# Swapping residues in a nanobody against KhpA

The target is the RNA-binding protein KhpA, from candidate phyla bacteria: MKSFLEHLIKQLVNNPDEVVIDELREESGNFLYTITVSPQDMGIVIGKDGNTINSIRNLAKAKAIKDNVRIGIQLNEVYDNN

The starting nanobody: QVQLAESGGGLVQAGGSLRLSCAASGRTESILYMGWFRQAPGKERDFVAGIISSDGSTYYADSVKGRFTITRDNYKNTLYLQMDSLKPEDTAVYYCKGIYSDRRGNLLTNVWGQGTLVTVSS

Predicted complex (target, then binder):
């Protein structure tokens, strides 16, 4: 899952070297994936209408079903201080 | 956890202007995206304009480019839509959308306001 998200996000963004995927195994047995991208790439990941991030989650959920795991997807908060 | 409240809708003549407001309250520090959508009777909810919190980037639907302006007041946590050169085709219920991250819930959450009606008469 982690490498799948890395590959997918790195192909979308302008700053692939700033992409970090953090994996956390929760006590429930679910996995949480936290996506970090540059502040300038957040618009690419979220999408103009907020639907690109939903499409990313849907692809990850489809892979999770195939792999018989449960996952959550989160974007890390990264801001330009202006 | 985040609540959105729209205001500023009303009746306006074609060619006129309105300014919509969307006040965000609650845990507003985790808002990643805010946007305006609209729904005309019998139609799907369509994207109008959006703003990304991380760098302030703005996006517009082609039908409103050059006429509508999205802005955000980060101090008041309020989203604005300045609507100029209004047309009867702009008649719709306008909705504010937010996307926020609840770190305690480890979830991305979409939130909607209840909408404000804009009627543009010919």

Both chains are numbered sequentially, not by an antibody scheme. All structures here are modeled, so every effect on binding is a prediction rather than a measurement.

The site spans a target helix (Pro39, Met42, Gly43, Ile46), the adjoining loop (Lys48 to Gly50), another helix (Ile53, Arg57), and a strand (Gly72 to Leu75) leading into an acidic tail (Glu77 to Asp80). The binder's CDR2 covers the first helix, CDR1 and the framework meet the loop, CDR1 also reaches the tail, and CDR3 lies by the second helix and strand. Each variant is compared with the baseline, the best design so far.

## I31E/Y33R/S53W

I31E/Y33R/S53W is predicted to bind much more weakly, with no reliable pose. The binder's Tyr33 normally rests against target Ile46, Lys48 and Asp49 and hydrogen bonds to the Lys48 backbone. Losing that ring is a plausible cause, though Glu31 and the bulky Trp53 also land near the acidic tail.

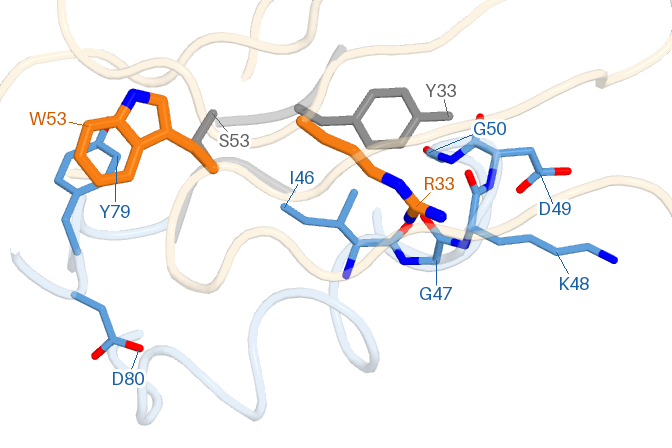
Y33R and S53W overlaid on the earlier pose by target Ile46 to Gly50 and Tyr79, with old side chains gray, new ones orange and target residues blue. Dashes in these pictures mark polar contacts in a single prediction; some don't hold up in repeat predictions, and the text doesn't count them.

## S54A/S101N/N106M

S54A/S101N/N106M is expected to be a stronger binder and becomes the baseline. In CDR2, Ala54 gives up serine's hydrogen bond to target Pro39 but still sits against Pro39 and Met42, a nonpolar patch suited to a methyl group. In CDR3, Asn101 bonds to the target's Leu75 backbone, which serine only grazed, while Met106 makes no lasting contact. The credit can't be divided.

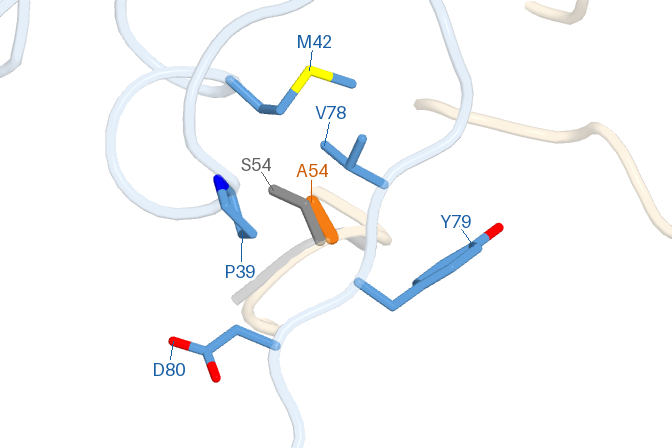
S54A beside target Pro39, Met42 and Val78 to Asp80.

## L32I/Y59L/N101L

With L32I/Y59L/N101L, predicted binding is far weaker and the pose is uncertain. Leucine at binder position 101 cannot make asparagine's side-chain hydrogen bond. The other swaps reshape the binder's Leu32, which touches target Leu75 and Glu77, and remove the Tyr59 ring from target Lys48.

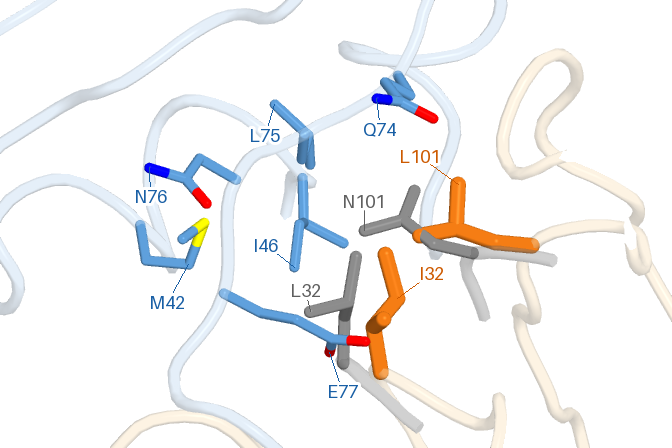
L32I and N101L near target Ile46 and Gln74 to Glu77.

## S30N/I52H/M106S

S30N/I52H/M106S is expected to be a much weaker binder, and no convincing complex forms. Binder positions 30 and 106 make little contact, so suspicion falls on Ile52. It fits against target Met42, Gly43 and Ile46, where a polar ring probably sits poorly.

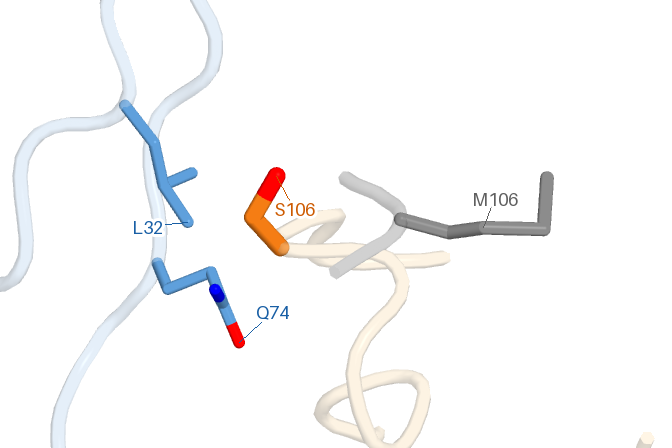
M106S overlaid on the earlier pose, near target Leu32 and Gln74.

## S30T/I52D/S53L

Predicted binding drops sharply for S30T/I52D/S53L, again without a dependable pose. Binder Ser30 and Ser53 only skim the tail, whereas Asp52 would bury a charge against the nonpolar helix face. That is the likeliest cost, though it isn't isolated.

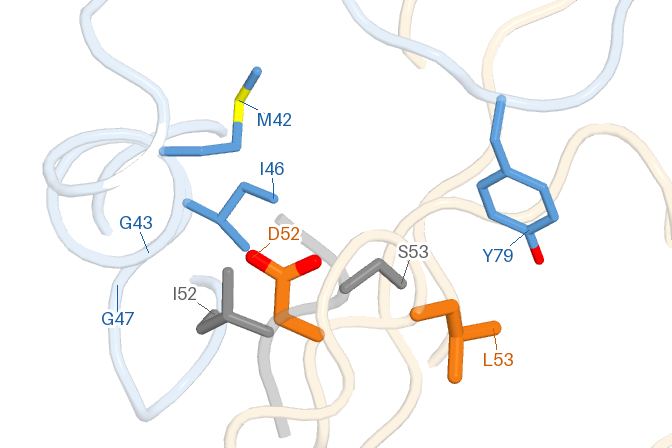
I52D and S53L near target Met42, Gly43, Ile46 and Tyr79.

## E29L/S30G/N101D

E29L/S30G/N101D is predicted to bind far more weakly. The two CDR1 positions lose their light contact with the tail. The binder's Asp101 has no side-chain donor for the Leu75 backbone and merely brushes target Gln74, perhaps repelled by nearby Glu77. Binder Leu108 also loses its backbone bond to target Ile73.

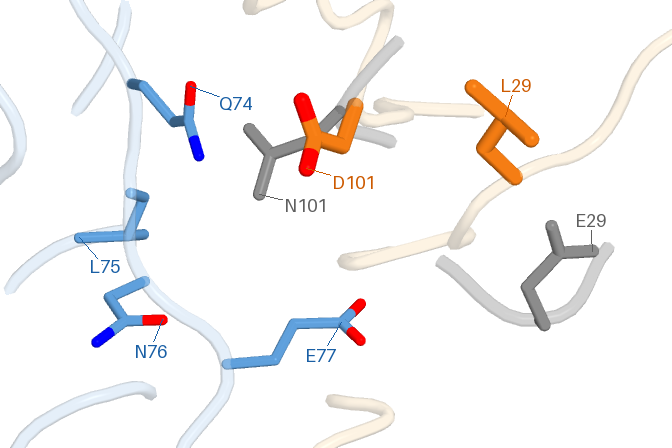
N101D and E29L with target Gln74 to Glu77.

## Y33F

Y33F alone is predicted to bind more weakly. The binder's ring still touches target Ile46, Lys48 and Asp49, but the hydrogen bond to the Lys48 backbone disappears. With only the hydroxyl removed, this is good evidence that the bond contributes.

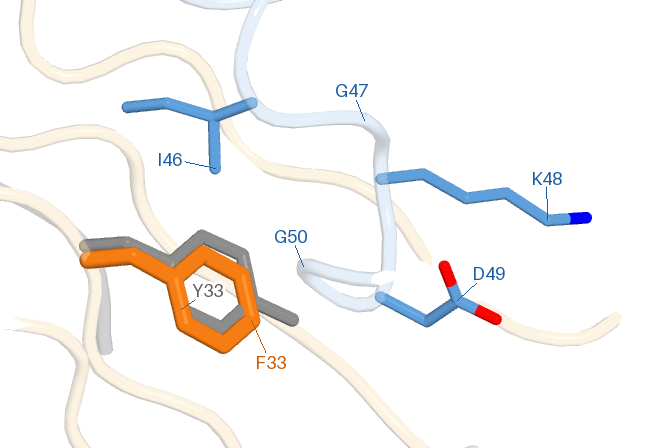
Y33F against the target's Ile46 to Gly50 segment.

## N110D

N110D is predicted to bind more tightly and is carried forward. This CDR3 residue trades a hydrogen bond to target Asn54 for a glancing contact with Arg57, and the binder's Asn101 gains a bond to target Glu77. Attraction to the positive arginine may help, though no salt bridge appears.

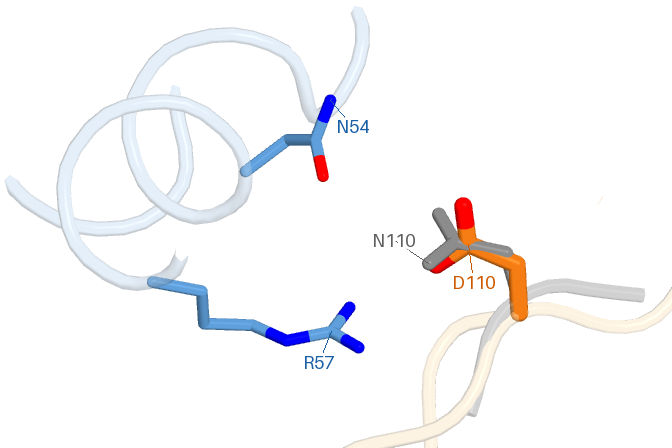
N110D near target Asn54 and Arg57.

## N101K

N101K is expected to be a far weaker binder. Lysine forms a salt bridge with target Glu77 but abandons asparagine's bond to the Leu75 backbone. Backbone bonds from binder Ala54 to target Asp80 and binder Leu108 to target Ile73, both present in this baseline, go too. An exposed charge pair apparently cannot make up for the disturbed fit.

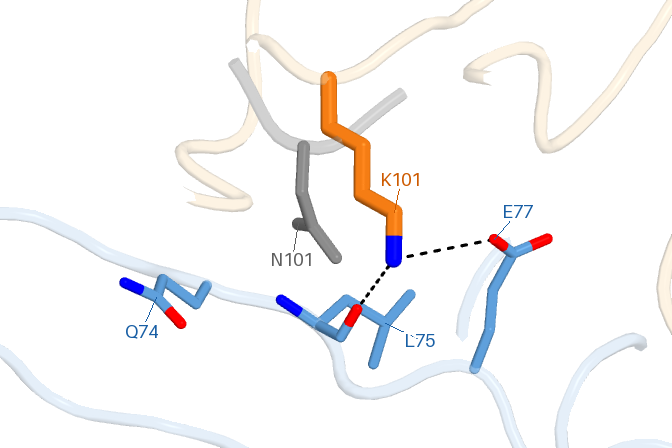
N101K beside target Gln74, Leu75 and Glu77.

## S57R

S57R leaves predicted binding about the same, so the baseline stays. The CDR2 serine has no persistent target contact, and arginine just reaches target Gln40, probably too peripheral to matter.

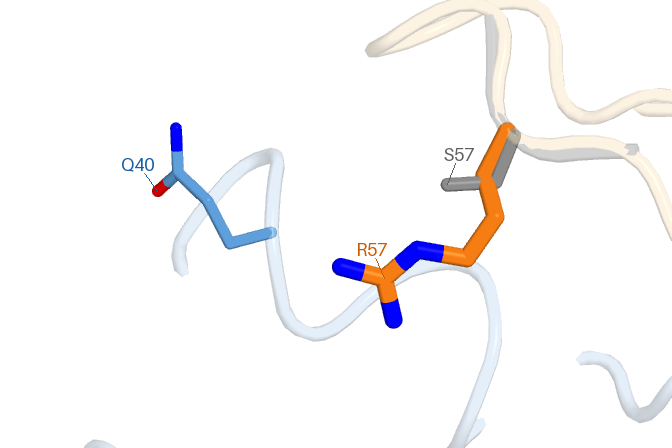
S57R with target Gln40.

## L32R/Y33R/I99L

L32R/Y33R/I99L is predicted to bind much more weakly and finds no trustworthy pose. Two charges replace the CDR1 side chains that cover target Leu75 and Ile46, while I99L reshapes the contact with target Gly50. Acidic neighbors on the target don't seem to make arginine a substitute for that packing.

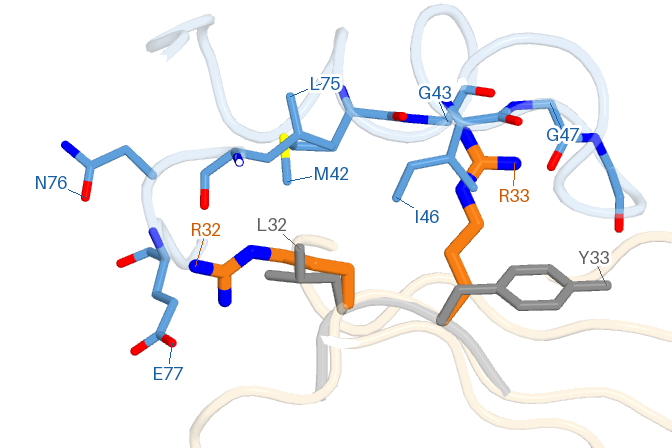
Y33R and L32R overlaid on the earlier pose, near target Ile46, Lys48, Leu75 and Glu77.

## S30I/D55R/Y59S

S30I/D55R/Y59S is expected to be a weaker binder. Locally it looks reasonable: binder Ile30 leans on target Glu77, Arg55 forms a salt bridge with target Asp80, and Ser59 still meets target Lys48. But binder Leu32, Ile52 and Ala54 lose contact with target Glu77, Met42 and Pro39 respectively, which may outweigh the gains here and elsewhere.

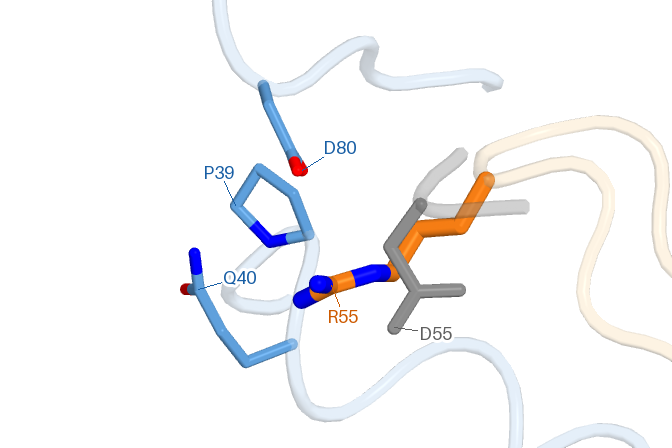
D55R near target Pro39, Gln40 and Asp80.

## L107Y

With L107Y, the nanobody is predicted to bind more tightly, giving a new baseline. The CDR3 leucine touched just Gly72 of the target. Tyrosine keeps that contact, spreads onto target Leu32 and Glu26, and hydrogen bonds to Glu26. A flat ring with a polar tip seems well matched to this mixed strand surface.

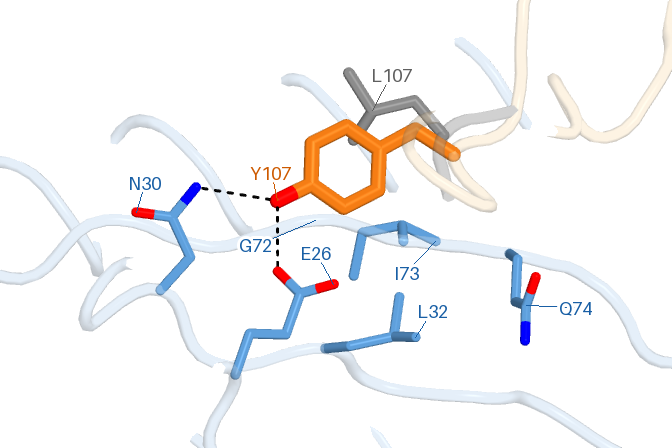
L107Y with target Glu26, Leu32 and Gly72.

## N101M

N101M makes predicted binding much weaker. Methionine lies against target Gln74 but forfeits the hydrogen bonds to Leu75 and Glu77, and the binder's Tyr107 loses its bond to target Glu26. As with lysine, a longer side chain appears unable to stand in for the short amide.

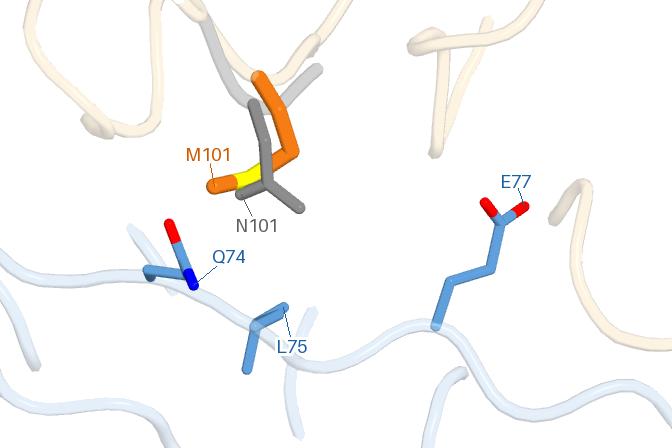
N101M beside target Gln74, Leu75 and Glu77.

## R27Q/S30F/G105T

R27Q/S30F/G105T is expected to be a much stronger binder and takes over as the baseline. In CDR1, Phe30 lies against target Glu77 and Tyr79, where serine hardly made contact. Binder Gln27 stays off the target, and Thr105 only grazes target Glu26.

Elsewhere, binder Ala54 picks up target Val78 and Asn101 picks up Gln74, while hydrogen bonds from binder Glu29 to Tyr79 and Asn101 to Glu77 are lost. The new aromatic contact is the most visible explanation, but no variant tests it alone.

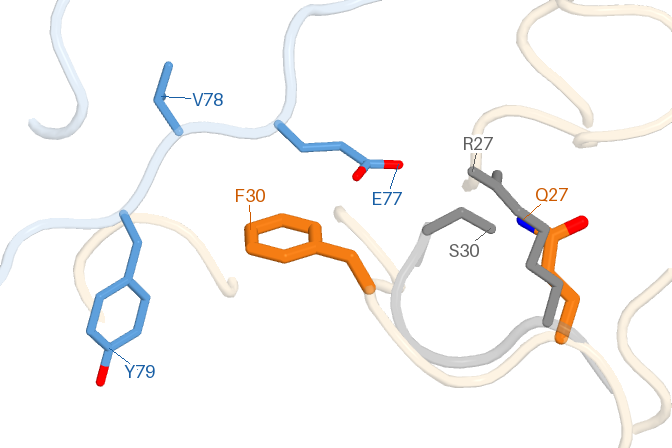
S30F and R27Q with target Glu77, Val78 and Tyr79.

## Y33K/N101Y/R103H

Y33K/N101Y/R103H is predicted to bind far more weakly, with no credible pose. It replaces three polar anchors at once: binder Tyr33 bonded to the target's Lys48 backbone, Asn101 bonded to its Leu75 backbone, and Arg103 paired with its Glu77.

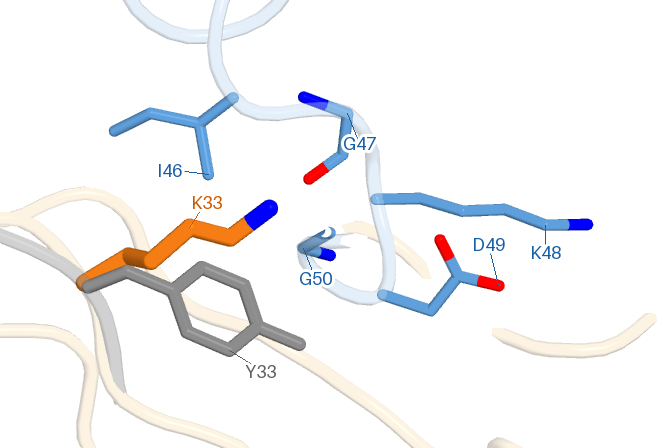
Y33K overlaid on the earlier pose at target Ile46 to Gly50.

## I52L/S53V/N101H

Much weaker binding is predicted for I52L/S53V/N101H. The binder's His101 does keep a bond to the target's Leu75 backbone, so that bond alone isn't enough. In CDR2, Leu52 holds only target Ile46, Val53 has no lasting contact, and Ala54 comes away from target Pro39 and Met42. The helix may need isoleucine's particular shape, though the swaps can't be separated.

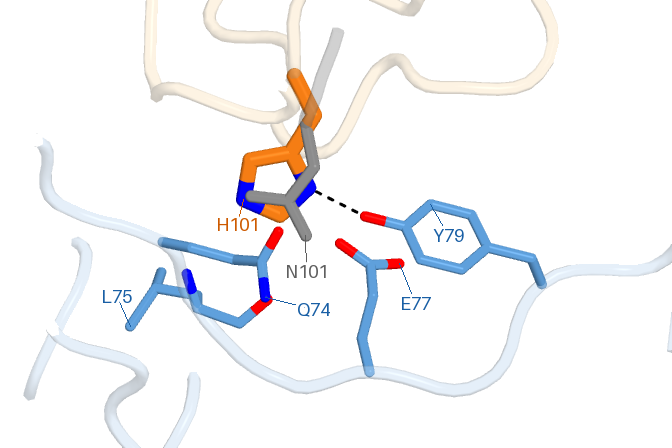
N101H with target Gln74, Leu75, Glu77 and Tyr79.

## A54S/N101F/D110N

A54S/N101F/D110N is expected to be a much weaker binder, and its pose is unresolved. Two swaps restore starting residues, putting a hydroxyl back by target Met42 and removing the charge near target Arg57. Both occurred in well-defined complexes earlier, which points toward binder Phe101, a bulky ring unable to hydrogen bond to Leu75.

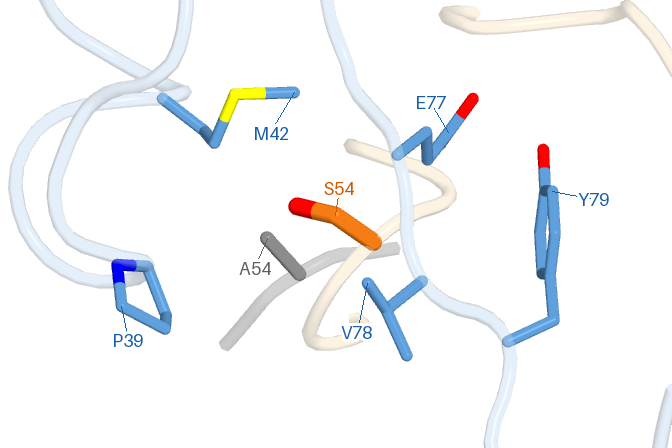
A54S near target Pro39, Met42 and Val78.

## L32Y/S53Y/Y59W

L32Y/S53Y/Y59W is predicted to bind much more weakly. Binder Tyr32 adds a bond to the target's Leu75 backbone, Trp59 reaches target Gly43 as well as Lys48, and Tyr53 makes no stable contact. Binder Ala54 and Asp55 lose target Val78 and Pro39 respectively. The larger rings may displace CDR2, but the contacts don't explain so large a drop.

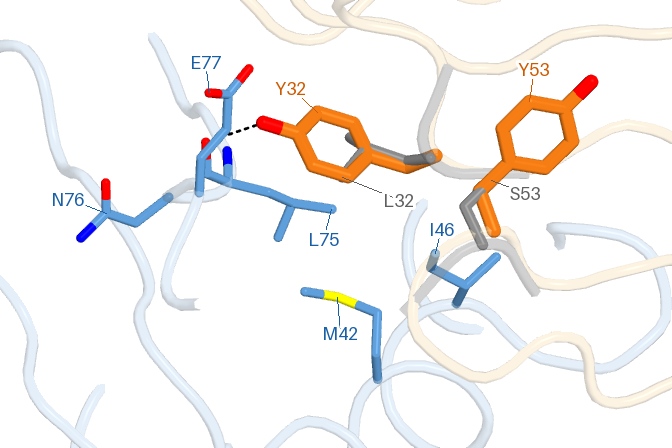
L32Y and S53Y near target Met42, Ile46, Leu75 and Glu77.

## The resulting design

The best design carries R27Q/S30F/S54A/S101N/G105T/N106M/L107Y/N110D. It has a confidently modeled interface and is predicted to bind much more tightly than the starting nanobody.

Its sequence: QVQLAESGGGLVQAGGSLRLSCAASGQTEFILYMGWFRQAPGKERDFVAGIISADGSTYYADSVKGRFTITRDNYKNTLYLQMDSLKPEDTAVYYCKGIYNDRRTMYLTDVWGQGTLVTVSS

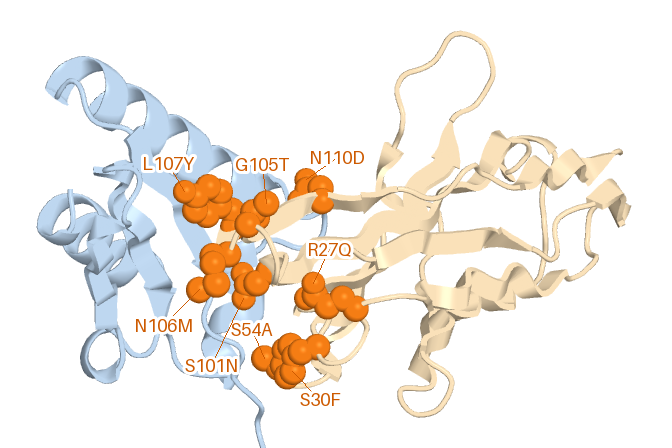
The final complex, with the target pale blue, the binder pale orange and the changed side chains as orange spheres.

## What KhpA wants from a binder

On the target's Pro39 to Ile46 helix, the predictions favor compact nonpolar side chains, binder Ile52 and Ala54, although that evidence comes from combined swaps. At the Lys48 loop they favor Tyr33 with its hydroxyl, supported by the binder's Phe37, Phe47, Tyr59 and Lys97.

Along the strand, they favor binder Asn101 bonding to the Leu75 backbone, Leu32 resting beside it, and Leu108 pairing its backbone with Ile73. At the edges, the preferred residues are Tyr107 at target Glu26, Asp110 near target Arg57, and probably Phe30 at target Tyr79, with Arg103 paired to target Glu77.

The predictions argue against replacing binder Tyr33 or Asn101, and more tentatively against polar residues at 52 or added bulk at 53. New salt bridges to the acidic tail don't pay off when the neighboring packing and backbone bonds give way.